The target is a glutathione S-transferase-like protein from Sphingomonadaceae.

Target sequence: MIEAFRPVLYLKSTCPHCLKLRIFLLEAGLLERFDQRIFTQGDDAEAAIRADLAAHFDKVTFPAVQYEPGRFMKDSDAIIAHYAAVAGVDVEGLPIFAAYAQGVLPKYMETRRELTALKQDA

Starting binder sequence: EEEEEEEEEEEEEEEEAGGAAAERRQAAKGIRRILRKQKKMLRYYKNGQLDKVEALFDDDEDFAQ

Backbone model:
């Protein structure tokens, strides 16, 4: 009856921070240890995934992980730091993760912020 | 010519295969979607199509930390 617990990832398919976490776990060789619950906005899985997280958080955000039975954490950087520490992974030694997390994602977020600010000035 | 690559966002067939190769393909698709969205935001802004830029910001939740 009691089996080894597999942590469960709660992911939104369009979320760039969810992608950041998945890239880290994949490059670190950890992703296969997780069950993944992924939804696309409006699909059949969305309500159940949000309900599970709402039982444990006042505000539901993605990504989140159930890292032990009944224990949840969220915030992509916090989850990455946790698993890097547990697994002894040097995050700065992961070139694909670094390219995304330090290149692609920040530039994408900066573009969005800049265009929002310019629209308000027009 | 300026039409978006929207149809590429619907490719999910390989998800069922599992394994490291499938996960690498899914991650690569995700990165390409981000890069295409950034390119579209800049193009729409350059063209004055601010309503289309806003449509690409479809959910503040995707930008929570």
């Amino acid at each position: 009856m009691i089996e080894a617990f597999r942590p469960v990832l709660y992911l939104k398919s369009t979320c760039p921070h969810c992608l950041k976490l998945r890239i880290f776990l994949l490059e670190a060789g950890l992703l296969e240890r997780f069950d993944q619950r992924i939804f696309t906005q409006g699909d059949d899985a969305e309500a159940a995934i949000r309900a599970d997280l709402a039982a444990h958080f006042d505000k539901v955000t993605f990504p989140a992980v159930q890292y032990e039975p009944g224990r949840f954490m969220k915030d992509s950087d916090a989850i990455i730091a946790h698993y890097a520490a547990v697994a002894g992974v040097d995050v700065e030694g992961l070139p694909i993760f670094a390219a995304y997390a330090q290149g692609v994602l920040p530039k994408y977020m900066e573009t969005r912020r800049e265009l929002t600010a310019l629209k308000q000035d027009a | 010519e300026e039409e978006e690559e929207e149809e590429e966002e619907e490719e999910e067939e390989e998800e069922e295969a599992g394994g490291a190769a499938a996960e690498r393909r899914q991650a690569a698709k995700g990165i390409r979607r981000i890069l295409r969205k950034q390119k579209k935001m800049l193009r729409y802004y350059k063209n004055g199509q601010l309503d289309k830029v806003e449509a690409l910001f479809d959910d503040d939740e995707d930008f929570a930390q």

All structures and binding outcomes here are computed predictions, with no affinity measurements behind them.

The first candidate, I34Y, is expected to hurt binding severely. In the binder's first helix, Ile34 lies against the target's Pro16 and Tyr108. With tyrosine there, the binder cannot be placed reliably, perhaps because the ring is too large for that space.

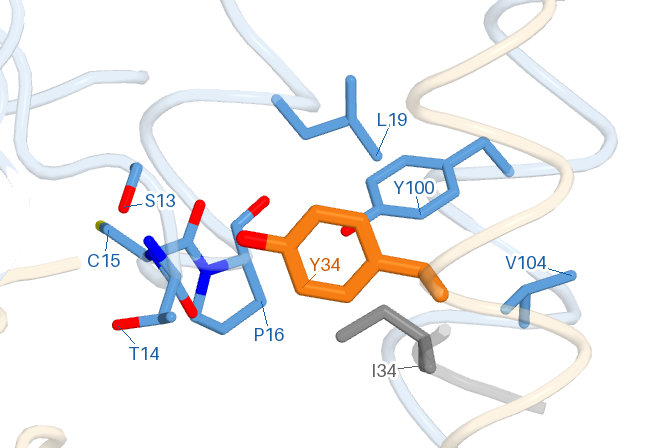
I34Y near target Pro16, Leu19 and Val104, with the old side chain in gray, the new one in orange and target residues in blue. Here and below, any dashes link polar atoms that lie close in one sampled model; the discussion ignores those that don't recur across predictions.

Together, E61P and D62E are predicted to destabilize the complex greatly. Glu61, ending the binder's second helix, forms salt bridges with target Lys12 and Arg50, while Asp62 pairs with Lys12 and hydrogen-bonds to Thr14. Proline removes a charge and constrains the backbone, and glutamate extends the neighboring acid's reach. Either could explain why no dependable binding mode emerges.

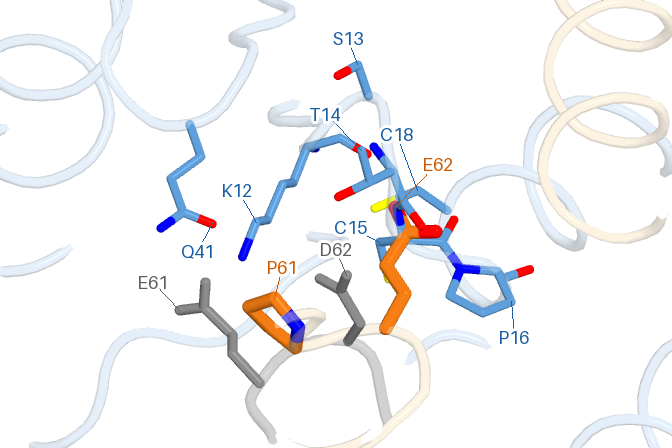
E61P and D62E laid onto the earlier pose, near target Lys12, Thr14 and Cys15.

L42I makes little difference in silico. Both isomers touch target Thr111 from the first helix, suggesting that this contact tolerates either shape. A salt bridge between binder Asp59 and target Lys12 disappears, and the starting sequence remains the working design.

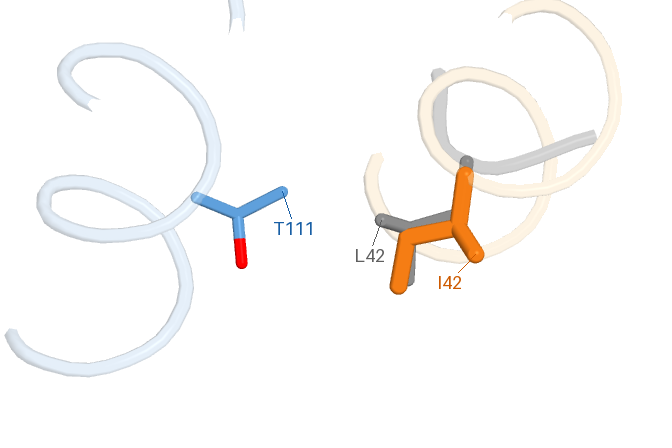
L42I beside target Thr111.

With M41F, the candidate underperforms in silico by a wide margin. Met41 rests against target Tyr108 and Thr111, whereas the variant's position on the target is uncertain. A flexible methionine can probably follow a surface that a rigid ring cannot.

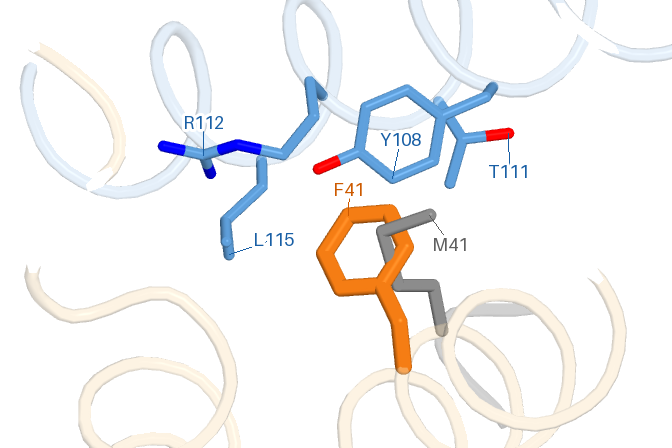
M41F among target Tyr108, Thr111, Arg112 and Leu115.

F57L is expected to help, and the candidate becomes the working design. In the second helix, Phe57 leans on target Arg112. Leucine keeps that contact and adds a hydrogen bond to it through the binder's backbone. Binder Leu42 now reaches target Leu115, and binder Asp59 and Asp60 gain hydrogen bonds to target Lys12 and Tyr108, respectively. The smaller side chain may let the helix settle closer.

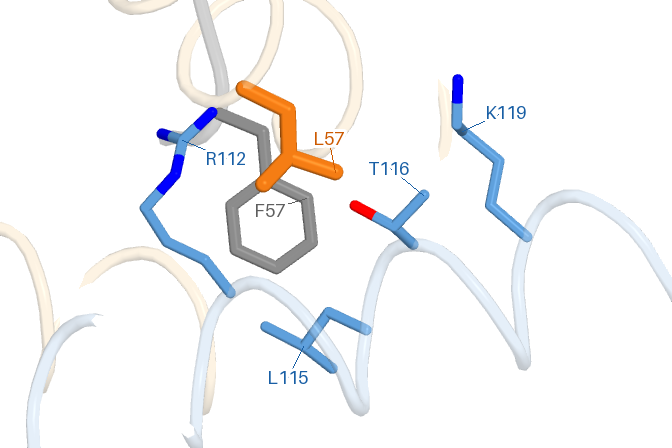
F57L with target Arg112, Leu115, Thr116 and Lys119.

E13A leaves predicted binding essentially unchanged and is not kept. Neither glutamate nor alanine at this binder loop position makes lasting contact with the target, which fits the lack of effect.

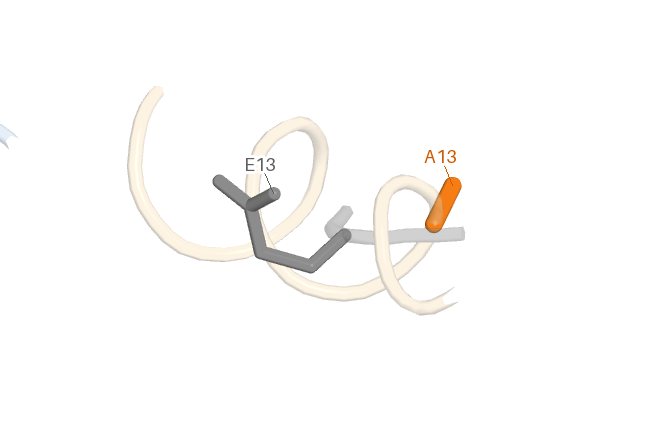
E13A, with the old binder laid onto the new pose and no target residue close enough to draw.

Y45F is predicted to destabilize the complex sharply. Tyr45, in the first helix, covers target Leu115 and Leu118, yet phenylalanine yields no trustworthy docking arrangement. Only a hydroxyl is removed, and it has no evident hydrogen bond to the target, so the contacts do not explain the loss.

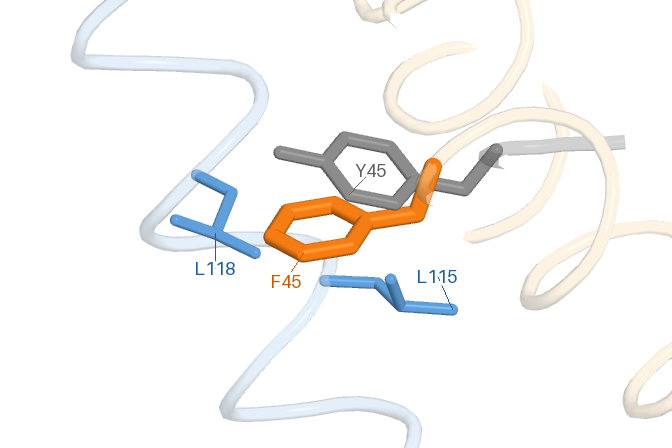
Y45F laid onto the earlier pose, beside target Leu115 and Leu118.

The F63A candidate outperforms the working design in silico and replaces it. Phe63, in the binder's tail, presses against target Cys15, Pro16 and His17. Alanine only grazes these residues and target Phe62, and binder Ile34 loses a contact with target Tyr100. Lost contacts do not account for a gain, although removing the ring may free the tail to lie more comfortably.

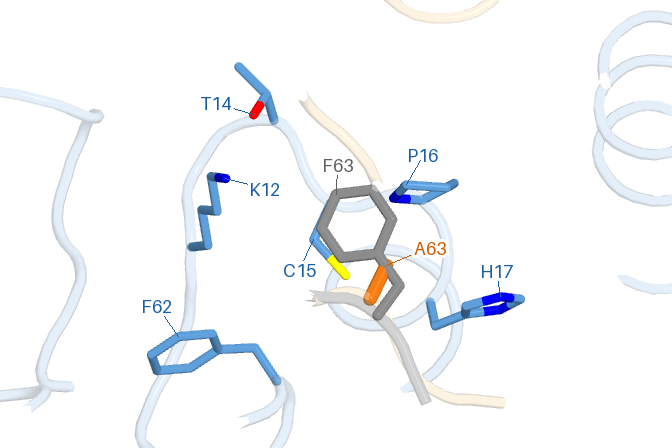
F63A near target Cys15, Pro16, His17 and Phe62.

I34T is expected to hurt considerably. Threonine trades isoleucine's contacts with target Pro16 and Tyr108 for one with Leu19, and the binder shifts. Its Ile31 leaves target Tyr100 for Leu19, Arg22 and Leu26, while its Glu23 slips off target Leu26 and Leu31. Taken with I34Y, this suggests that position 34 needs a nonpolar side chain of about isoleucine's size.

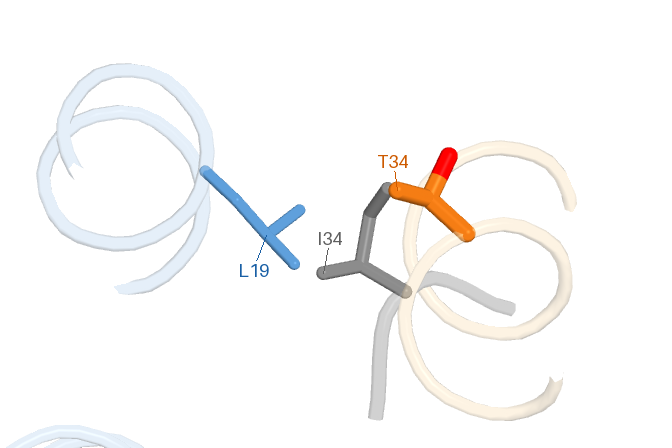
I34T beside target Leu19, with the old binder laid onto the new pose.

Combining Q26R with L42I is predicted to destabilize the complex severely, leaving no credible bound arrangement. In the working design, binder Gln26 just brushes target Arg22, and binder Leu42 meets target Thr111 and Leu115. A new arginine could repel Arg22, but L42I was tolerated only in an earlier background, so the two effects cannot be separated.

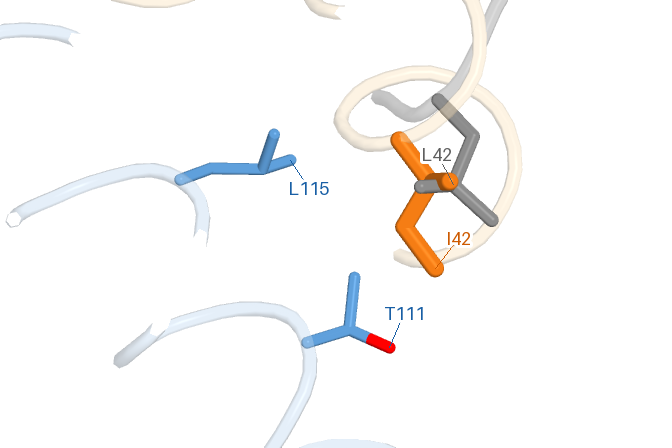
L42I laid onto the earlier pose, with target Thr111 and Leu115.

The pair A20S and R24L performs about as well as the working design in silico and is set aside. In the first helix, serine gives up Ala20's faint contact with target Leu26, while leucine touches Leu26 as Arg24 did. This edge of the interface appears to accept either a charged or a nonpolar residue at position 24.

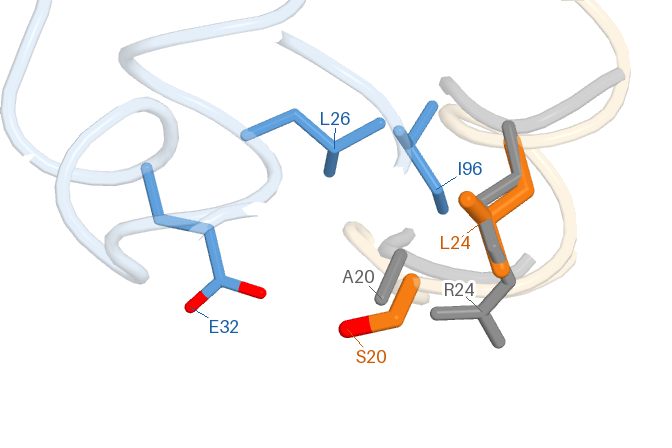
A20S and R24L near target Leu26, Glu32 and Ile96.

A candidate carrying L35S and A64L underperforms badly in silico, and its placement is unresolved. Binder Leu35 normally meets target Val104, while Ala64 nestles against target Thr61 and Asp75 and shares a backbone hydrogen bond with Phe62. Serine may strip away a hydrophobic contact, leucine may crowd the tail, or both.

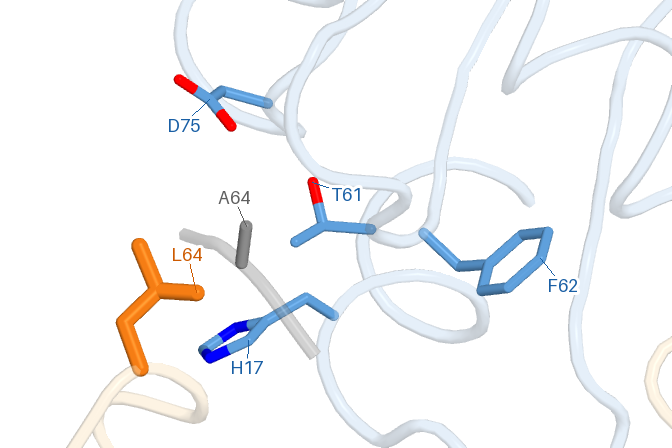
A64L laid onto the earlier pose, among target His17, Thr61, Phe62 and Asp75.

V53A is expected to hurt binding greatly. Val53 reaches target Leu115 from the second helix, and alanine is apparently too short to do so. Binder Asp60 also loses its packing against target Tyr108, and binder Gln65 against His17, so valine may help position the whole helix and tail.

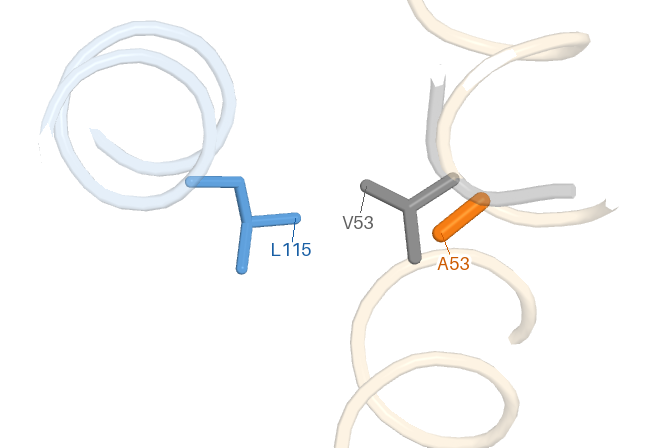
V53A beside target Leu115.

On its own, E61P is predicted to destabilize the complex markedly, and no convincing docking results. In the current working design Glu61 has no persistent partner on the target, so lost salt bridges are an unlikely cause. Proline lacks an amide hydrogen and restricts the backbone, which may misdirect the tail here and in the earlier pairing with D62E.

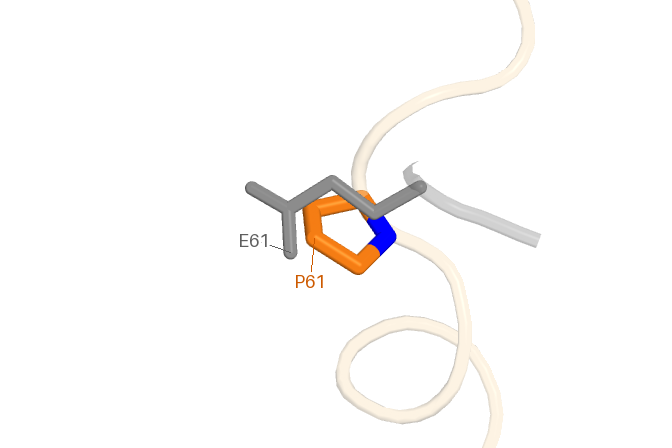
E61P laid onto the earlier pose, with no target residue close enough to draw.

The candidate with K40R and L42I underperforms in silico and is dropped. Neither lysine nor arginine at binder position 40 engages the target consistently. Ile42 keeps target Thr111 but loses Leu42's contact with Leu115. That loss may contribute, though neither substitution is tested alone in this background.

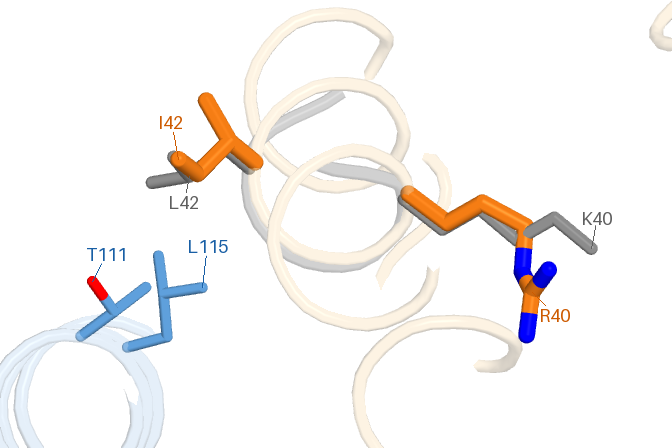
K40R and L42I, with target Thr111 and Leu115.

E23I together with L42I is predicted to stabilize the complex, and both substitutions enter the working design. Binder Glu23 had a salt bridge with target Arg22, a hydrogen bond to Gln36 and contacts with Leu26 and Leu31. Isoleucine instead lies against target Leu26 and Glu27. Its neighbors gain contacts too: binder Arg24 with target Ile96, binder Gln26 with target Leu26, and binder Ala27 with target Ile23. Ile42 again touches only target Thr111. A closer nonpolar fit around position 23 is a plausible explanation, but E23I is never tested alone.

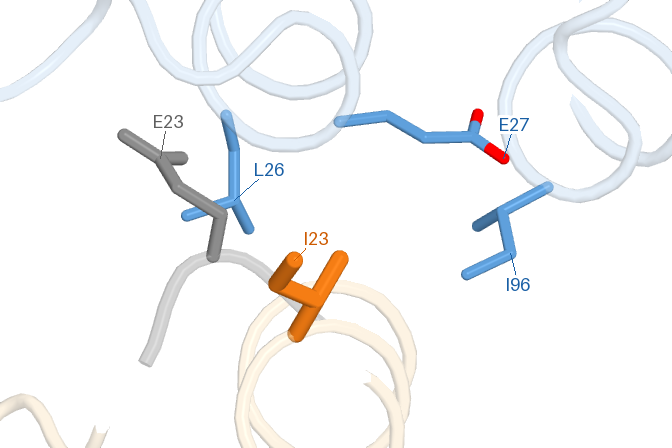
E23I near target Leu26, Glu27 and Ile96, with the old binder laid onto the new pose.

This candidate is the best overall. Carrying E23I, L42I, F57L and F63A, it far outperforms the starting design in silico, and its interface is modelled with confidence.

Final binder sequence: EEEEEEEEEEEEEEEEAGGAAAIRRQAAKGIRRILRKQKKMIRYYKNGQLDKVEALLDDDEDAAQ

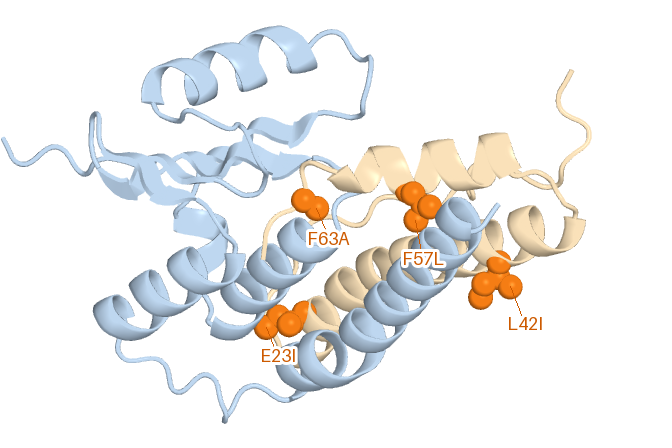
The final complex, with the target in pale blue, the binder in pale orange and side chains that differ from the start as orange spheres.

For this target, the predictions favor a long binder helix with closely fitted, mostly nonpolar side chains. Binder Ile31 and Leu35 cover target Val104, Ile34 fits against Pro16 and Tyr108, flexible Met41 spans Tyr108, Arg112 and Leu115, and Tyr45 covers Leu115 and Leu118. Binder Lys37 and Gln38 add hydrogen bonds to target Tyr108 and Thr111, respectively. Isoleucine at binder position 23 appears to suit the patch around target Leu26, at least alongside Ile42.

In the second helix and tail, the predictions favor valine at 53, leucine at 57 and alanine at 63. Acidic residues match the target's positive charges: binder Glu54 pairs with Lys119, Asp60 with Arg112, Asp59 with Lys12, and Asp62 with Lys12 and Arg50. The tail's backbone also hydrogen-bonds to target Phe62, Ser76 and Asp77.

The predictions argue against tyrosine or threonine at binder position 34, phenylalanine at 41, 45, 57 or 63, alanine at 53 and proline at 61. The pairs Q26R with L42I, K40R with L42I, and L35S with A64L are also disfavored, though their individual effects remain unresolved.